# Side-chain chemistry at a minibinder interface with FlgI

The starting design was a 78-residue helical minibinder directed against FlgI, the flagellar basal body P-ring protein of Reinekea.

Target sequence: MKTIFLILLISLSMAAHAEPLGNLASVEDGLDSTNLDNVSDDYIRLTLNVASYQTASAIKNAVESWLGPDMVIVESASLLKIQAPRDSTARVEFLSALLNLDIQ

Starting design: MEKEEIKKIFEEVFSGFPDIPPGDYELMLEKAQEMFEEILEEEEESEESLEELLERFRFKLWFLFEEYEEEIKEKKNQ

Co-folded model of the target and the binder:
Amino acid sequence: MKTIFLILLISLSMAAHAEPLGNLASVEDGLDSTNLDNVSDDYIRLTLNVASYQTASAIKNAVESWLGPDMVIVESASLLKIQAPRDSTARVEFLSALLNLDIQ
Amino acid sequence: MEKEEIKKIFEEVFSGFPDIPPGDYELMLEKAQEMFEEILEEEEESEESLEELLERFRFKLWFLFEEYEEEIKEKKNQ
Repeated sequence: MKTIFLILLISLSMAAHAEPLGNLASVEDGLDSTNLDNVSDDYIRLTLNVASYQTASAIKNAVESWLGPDMVIVESASLLKIQAPRDSTARVEFLSALLNLDIQ
Repeated sequence: MEKEEIKKIFEEVFSGFPDIPPGDYELMLEKAQEMFEEILEEEEESEESLEELLERFRFKLWFLFEEYEEEIKEKKNQ
């Protein structure tokens, strides 16, 4: 009976497996004062902690399910660009919400 | 029901776009209300909290206003 119980536990964990975006990727944007002084870039850039087109696709699907189509450009297996508000205050709030977004 | 809160969010976002003509206030408000109704229809099958739903609405509204502002500027330059 222990083996059956362990299989059930693994199955439940797999079914409930969701991670916040901040666990999967790092933000490259917003810490460079030069970029802040000349903010004409509509995008926030994310680098995946582990390069994976499957993970990049999952992030794209989650963000676009949240906010609508054409929000995410997958540039490589490790680099995504996500549309963000141009206003600096709204952009910071958006980053906080984005990093907490649950990914499959 | 949450019409007062939606209008408050709308006003906060609208104030961040001074280049949008005041005469377009009612048009933009109508678009915002339609957007929120669409979000509510999706929520019937979702377990989103009200806070999460309003946060999603606020960001979608920011993008709507940014897109509209660009359209106005392009027409002015033609």

The binder presented its third helix to the target. Its Phe59, Trp62 and Phe63 covered a largely nonpolar surface, flanked by charged side chains facing the target's Trp66, Leu67, Arg86 and Glu93. All structures and changes in binding described here came from computational prediction, without measurement. Each variant was made from, and compared with, the best design so far, termed the incumbent.

## 1. R56Y

Binder Arg56 lay against the target's Trp66. Substituting tyrosine was predicted to be very harmful. No reliable binding mode emerged, suggesting that a rigid ring could not replace the long, flexible cation.

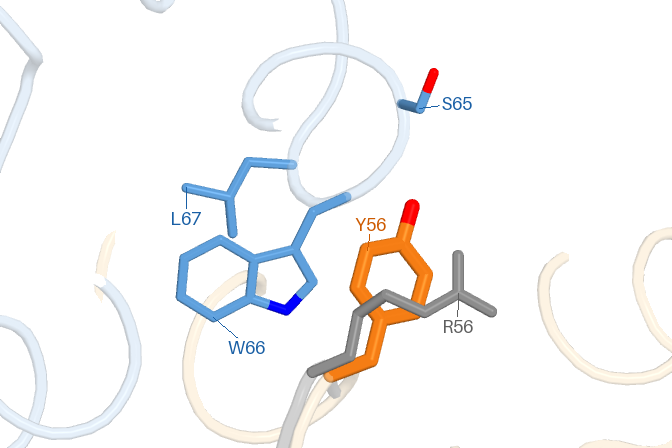
R56Y beside target Ser65, Trp66 and Leu67, with the old side chain gray, the new one orange and target residues blue. These views use one predicted model apiece and draw its polar contacts as dashes; some don't hold up in repeat predictions, and the text doesn't count them.

## 2. F59L, F63G, E66R, E70K

Binder Phe59 touched target Trp66, Glu93, Phe94 and Ala97; Phe63 touched target Met71, Gln83, Ala84, Pro85 and Phe94; and both glutamates engaged target Arg86. The variant ranked far lower and could not be placed confidently. Lost aromatic packing and repulsion from Arg86 were both plausible causes.

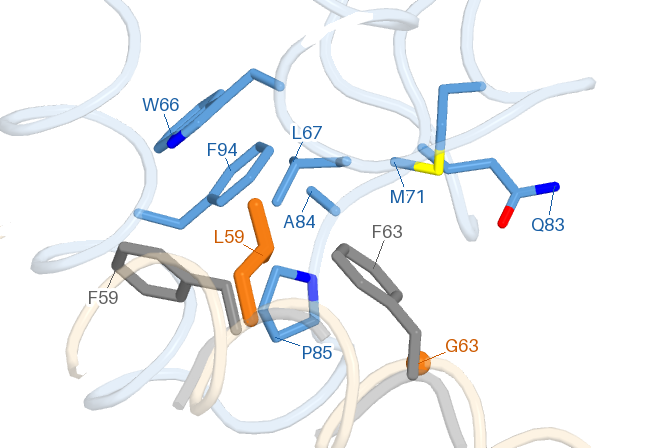
F59L and F63G, overlaid on the incumbent's pose, near target Trp66, Met71 and Phe94.

## 3. E66F

Binder Glu66 rested on target Pro85 and Arg86, hydrogen-bonding to the latter's backbone. Phenylalanine brought a predicted loss. It still touched Arg86, while binder Trp62 exchanged target Asp87 for Pro85. The missing hydrogen bond probably mattered.

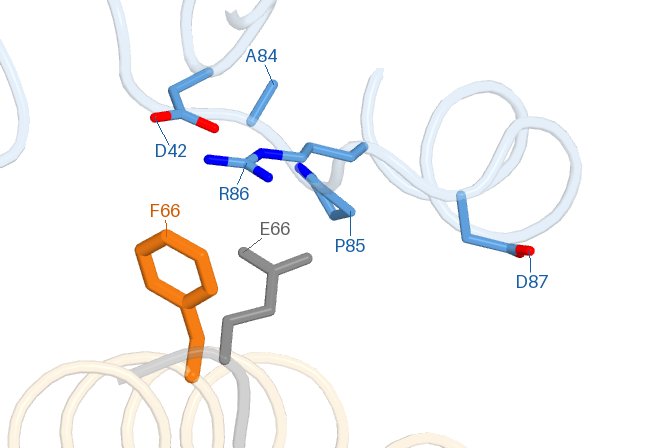
E66F beside target Pro85, Arg86 and Asp87.

## 4. E70Q

Binder Glu70 formed a salt bridge with target Arg86, close to target Asp42. The neutral amide was predicted to be harmless, but without a gain it was not kept. Gln70 made no lasting contact, and binder Lys60 gained a hydrogen bond to target Leu67's backbone. Relief of repulsion may have offset the lost bridge.

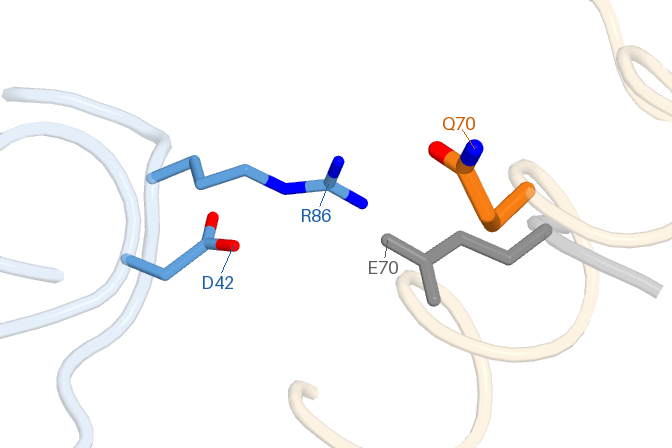
E70Q with target Asp42 and Arg86.

## 5. F59D, W62V, E70Y

These mutations replaced the binder's ring beside target Phe94, its indole on target Asp87 and Ala90, and its bridge to target Arg86. A large predicted loss followed, with no dependable pose. Burying a carboxylate among nonpolar residues was one likely cost.

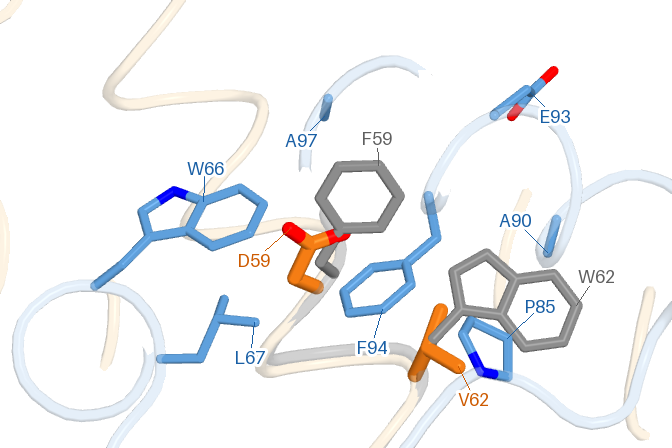
F59D and W62V, overlaid on the incumbent's pose, near target Trp66, Ala90 and Phe94.

## 6. M1S, R58K, E67K

Of these binder residues, only Arg58 engaged the target, pairing with its Glu93. The combination was predicted to strengthen binding and became the incumbent. Lys58 preserved the bridge, while Ser1 and Lys67 made no persistent contact, so the contacts left the gain unexplained.

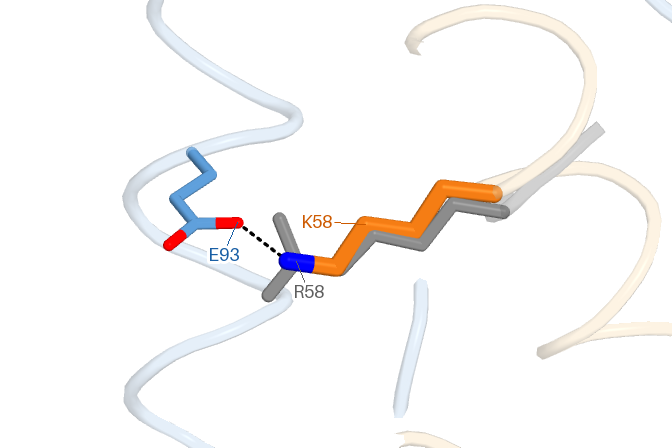
R58K opposite target Glu93.

## 7. K60A, F63E, E66A, E70A

Binder Lys60 leaned on target Leu67, Phe63 lay between target Met71 and Phe94, and both glutamates met target Arg86. This variant was predicted to weaken binding sharply. Its placement was uncertain, plausibly because three contacting side chains were truncated and a charge faced nonpolar surface.

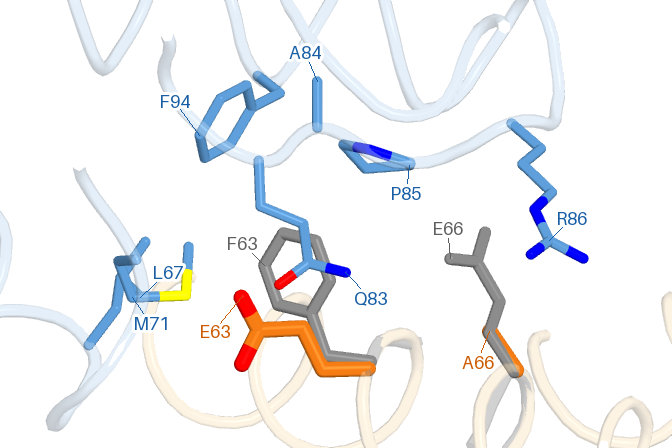
F63E and E66A, overlaid on the incumbent's pose, near target Met71, Arg86 and Phe94.

## 8. E55Q, K58M, F59Y

Binder Glu55 grazed target Ala97, Lys58 paired with target Glu93, and Phe59 touched both. The variant ranked lower. Gln55 remained marginal, Met58 lost the bridge, and binder Arg56 lost a hydrogen bond to target Trp66's backbone. Tyr59 hydrogen-bonded to the backbone of target Glu93 and Phe94, apparently without compensating.

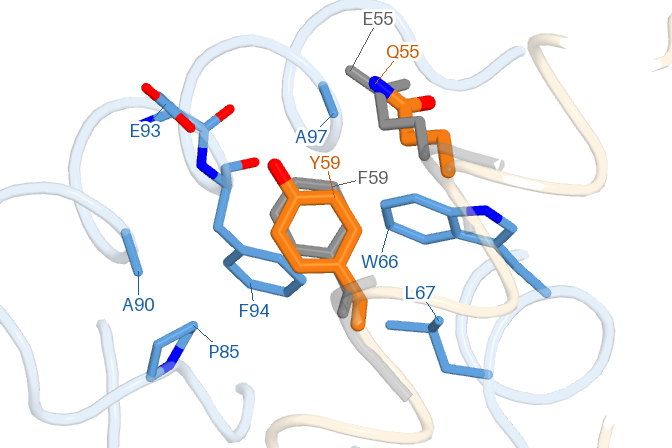
F59Y and E55Q near target Trp66, Glu93, Phe94 and Ala97.

## 9. G16K

Gly16, in the binder's first helix, had no regular contact with the target. Lysine yielded a predicted gain and was carried forward. It formed a salt bridge with target Asp87, which probably helped by extending the interface to another helix without sacrificing existing contacts.

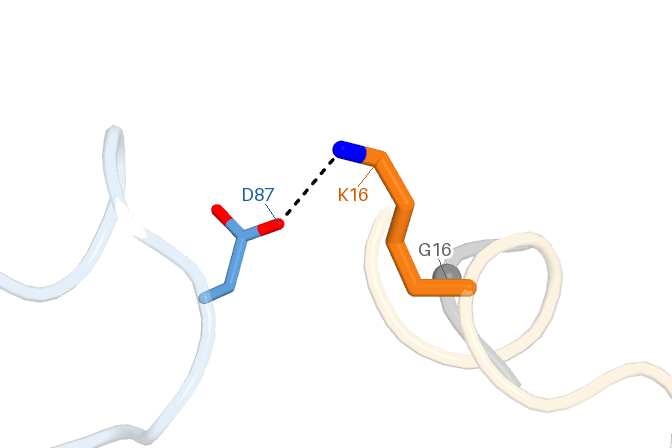
G16K opposite target Asp87.

## 10. E48K, K58Q, K60R, E66P

Binder Glu48, in a loop, brushed target Trp66, while Lys58, Lys60 and Glu66 met target Glu93, Leu67 and Arg86, respectively. The set was predicted to be very harmful. Arg60 hydrogen-bonded to target Trp66's backbone and binder Glu69 bridged to Arg86, but the bridges from binder positions 58 and 70 and the hydrogen bonds from 56 and 66 disappeared. Proline may also have distorted the helix.

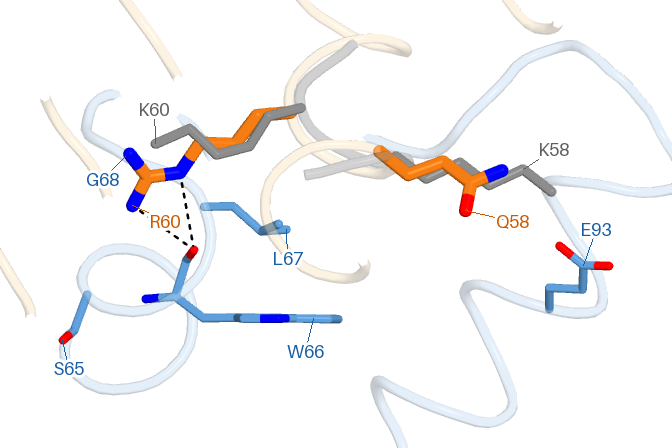
K60R and K58Q near target Trp66, Leu67 and Glu93.

## 11. K16N, E48L, R56F, E70W

Binder Lys16 and Glu70 bridged to target Asp87 and Arg86, while Glu48 skimmed target Trp66 and Arg56 lay against it. The variant ranked much lower. Phe56 stayed on Trp66, but both bridges vanished and binder Glu66 released Arg86. New packing elsewhere seemingly could not replace these polar links.

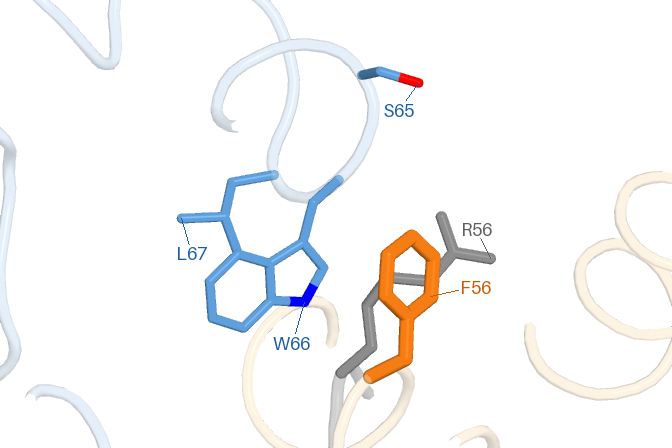
R56F beside target Ser65, Trp66 and Leu67.

## 12. K58R, F63T, E69G

Binder Lys58 paired with target Glu93, Phe63 spanned target Met71 to Phe94, and Glu69 just reached target Arg86. The predicted loss was large. Arg58 kept the bridge and Gly69 lost little contact, whereas Thr63 only grazed Met71. Lost aromatic packing was the likeliest cause, although no variant isolated it.

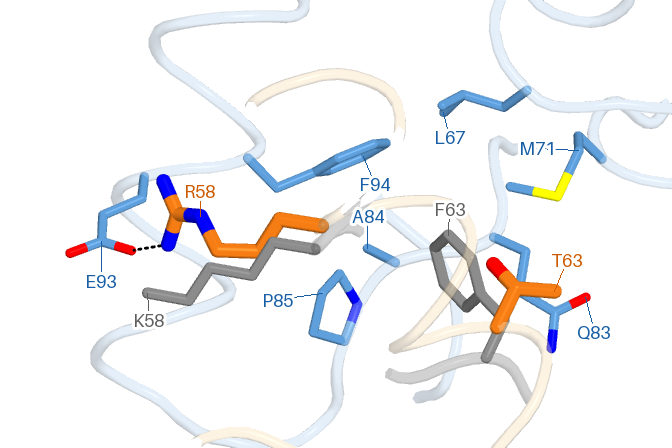
F63T and K58R near target Met71, Glu93 and Phe94.

## 13. F59L, F63V, E66W, E70W

The binder's two phenylalanines shared target Phe94, and its two glutamates shared target Arg86. Replacing all four was predicted to weaken binding greatly. No credible pose remained, suggesting that bulk at the polar edge could not replace bulk at the centre.

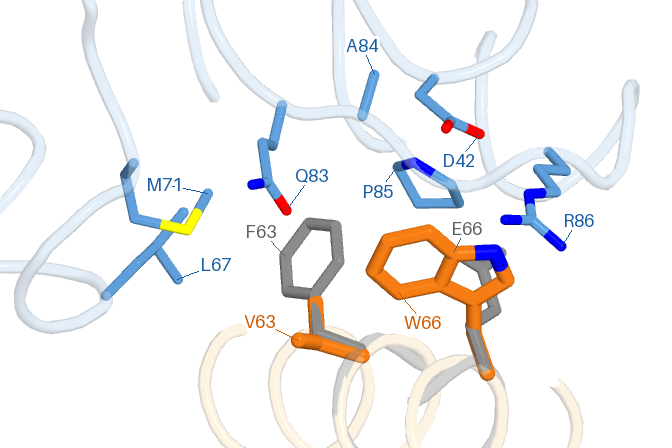
E66W and F63V, overlaid on the incumbent's pose, near target Met71, Pro85 and Arg86.

## 14. K16Y, E48D, R56N, E70Q

Binder Lys16 and Glu70 supplied bridges to target Asp87 and Arg86; Arg56 and, faintly, Glu48 touched target Trp66. This variant fell far lower in rank, with its pose unresolved. Since E70Q alone had been tolerated, suspicion fell mainly on positions 16 and 56.

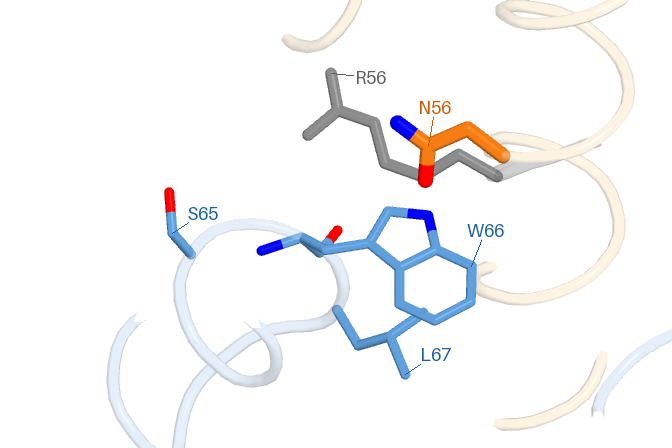
R56N beside target Ser65, Trp66 and Leu67.

## 15. R56M, F59W, E66F

Binder Arg56 and Glu66 hydrogen-bonded to the backbone of target Trp66 and Arg86, with Phe59 packed between them. The mutations were predicted to be harmful. Trp59 added target Leu67 and Ala90 but left Ala97, Met56 stayed on Trp66, and Phe66 shifted to target Asp42. Both hydrogen bonds were lost, perhaps explaining the result.

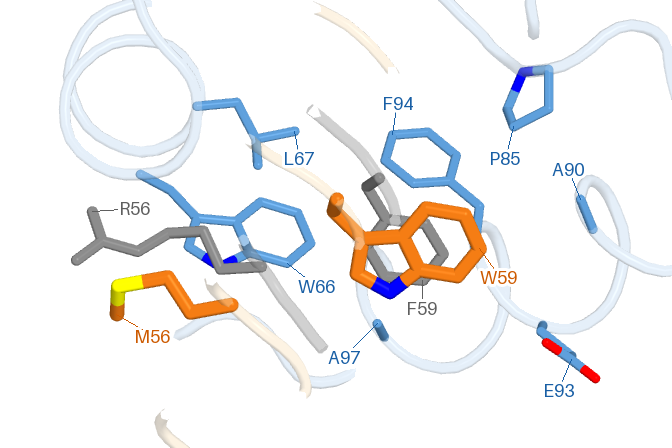
F59W and R56M near target Trp66, Leu67, Ala90 and Phe94.

## 16. F59L

Binder Phe59 contacted target Trp66, Glu93, Phe94 and Ala97. Leucine alone produced a large predicted loss. It retained Trp66 and Phe94 and added target Leu67, but relinquished Glu93 and Ala97, while binder Glu69 gained a bridge to target Arg86. The site apparently needed a ring's reach and flat face as well as hydrophobicity.

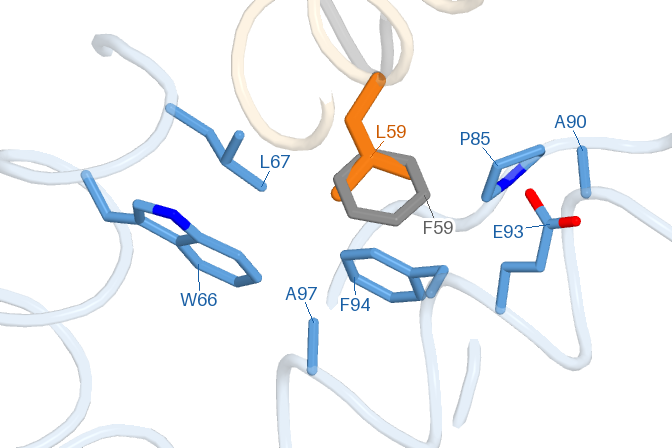
F59L among target Trp66, Leu67, Glu93, Phe94 and Ala97.

## 17. F59S, K60Q, E66K

Binder Phe59 sat against target Phe94, Lys60 against target Leu67, and Glu66 against target Arg86. The variant ranked far lower and had no trustworthy placement. Serine probably left a void, while Lys66 would have confronted a like charge.

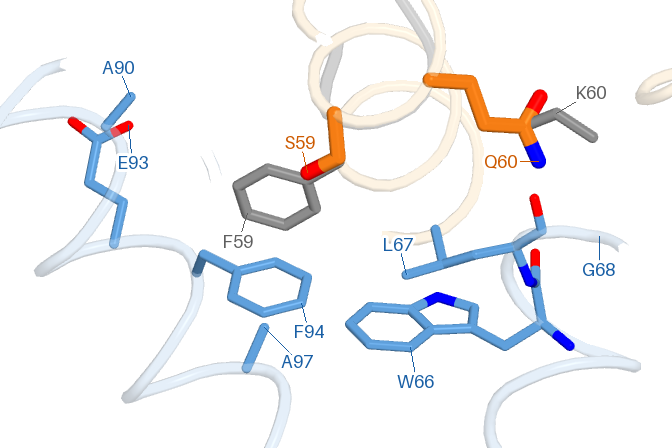
F59S and K60Q, overlaid on the incumbent's pose, near target Trp66, Leu67 and Phe94.

## 18. K60H

Binder Lys60 lay along target Leu67. Histidine was predicted to weaken binding. It kept that contact, and binder Phe63 also reached Leu67, so the contacts offered no clear explanation. Lysine's charge or flexibility may have mattered.

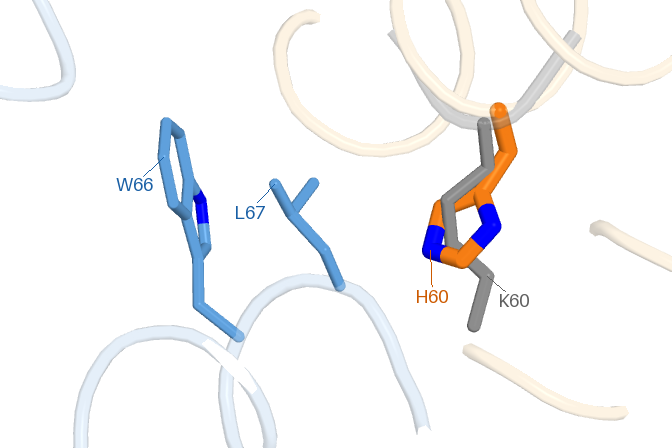
K60H beside target Trp66 and Leu67.

## 19. E5T, L27E, W62H, E70D

Binder Glu5 and Leu27, in the first and second helices, had no stable target contacts. Trp62 covered target Pro85, Asp87 and Ala90, and Glu70 bridged to target Arg86 near Asp42. Together the mutations were predicted to be helpful, and they were retained. His62 kept the same partners, and Asp70 preserved the bridge without approaching Asp42. Binder Glu66 gained a bridge to Arg86, Lys16 packed against Asp87, and Thr5 and Glu27 stayed uninvolved. Better charge pairing was a plausible reason, but no single mutation could be credited.

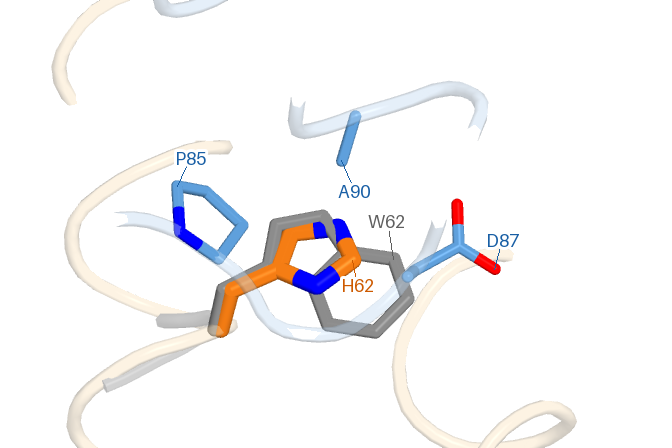
W62H against target Pro85, Asp87 and Ala90.

## The resulting design and the target's preferences

Variant 19 was the best overall, carrying M1S, E5T, G16K, L27E, R58K, W62H, E67K and E70D. It ranked far higher than the starting design, and its interface was predicted with confidence.

Final design: SEKETIKKIFEEVFSKFPDIPPGDYEEMLEKAQEMFEEILEEEEESEESLEELLERFKFKLHFLFEKYEDEIKEKKNQ

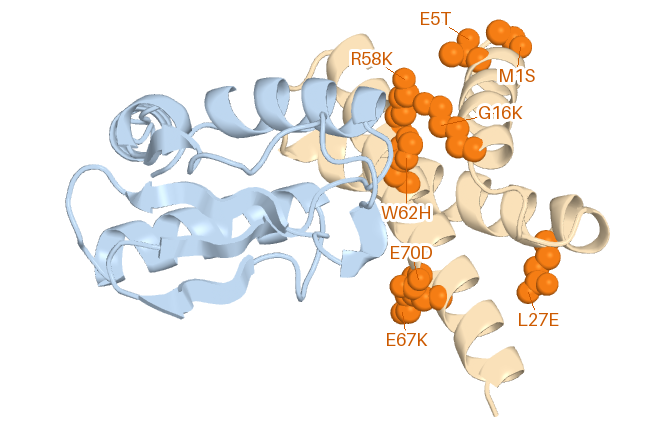
The final complex, with the target pale blue, the binder pale orange and side chains differing from the start as orange spheres.

The predictions favored phenylalanines at binder positions 59 and 63, covering the target's Trp66, Leu67, Met71, Pro85 and Phe94. The evidence was direct at 59, whereas 63 was only ever changed in combination. Position 62 accommodated either histidine or tryptophan over target Pro85, Asp87 and Ala90.

Around this centre, the predictions favored complementary charges on the binder: lysine at 16 for target Asp87, lysine or arginine at 58 for target Glu93, and glutamate at 66 for target Arg86. The best design also paired Asp70 with Arg86, although glutamine was tolerated there. Long, basic Arg56 and Lys60 were preferred beside target Trp66 and Leu67.

The changes to avoid, on these predictions, were shrinking or charging the central phenylalanines, placing rings at binder positions 56, 60 or 66, and probably setting positive charge against target Arg86.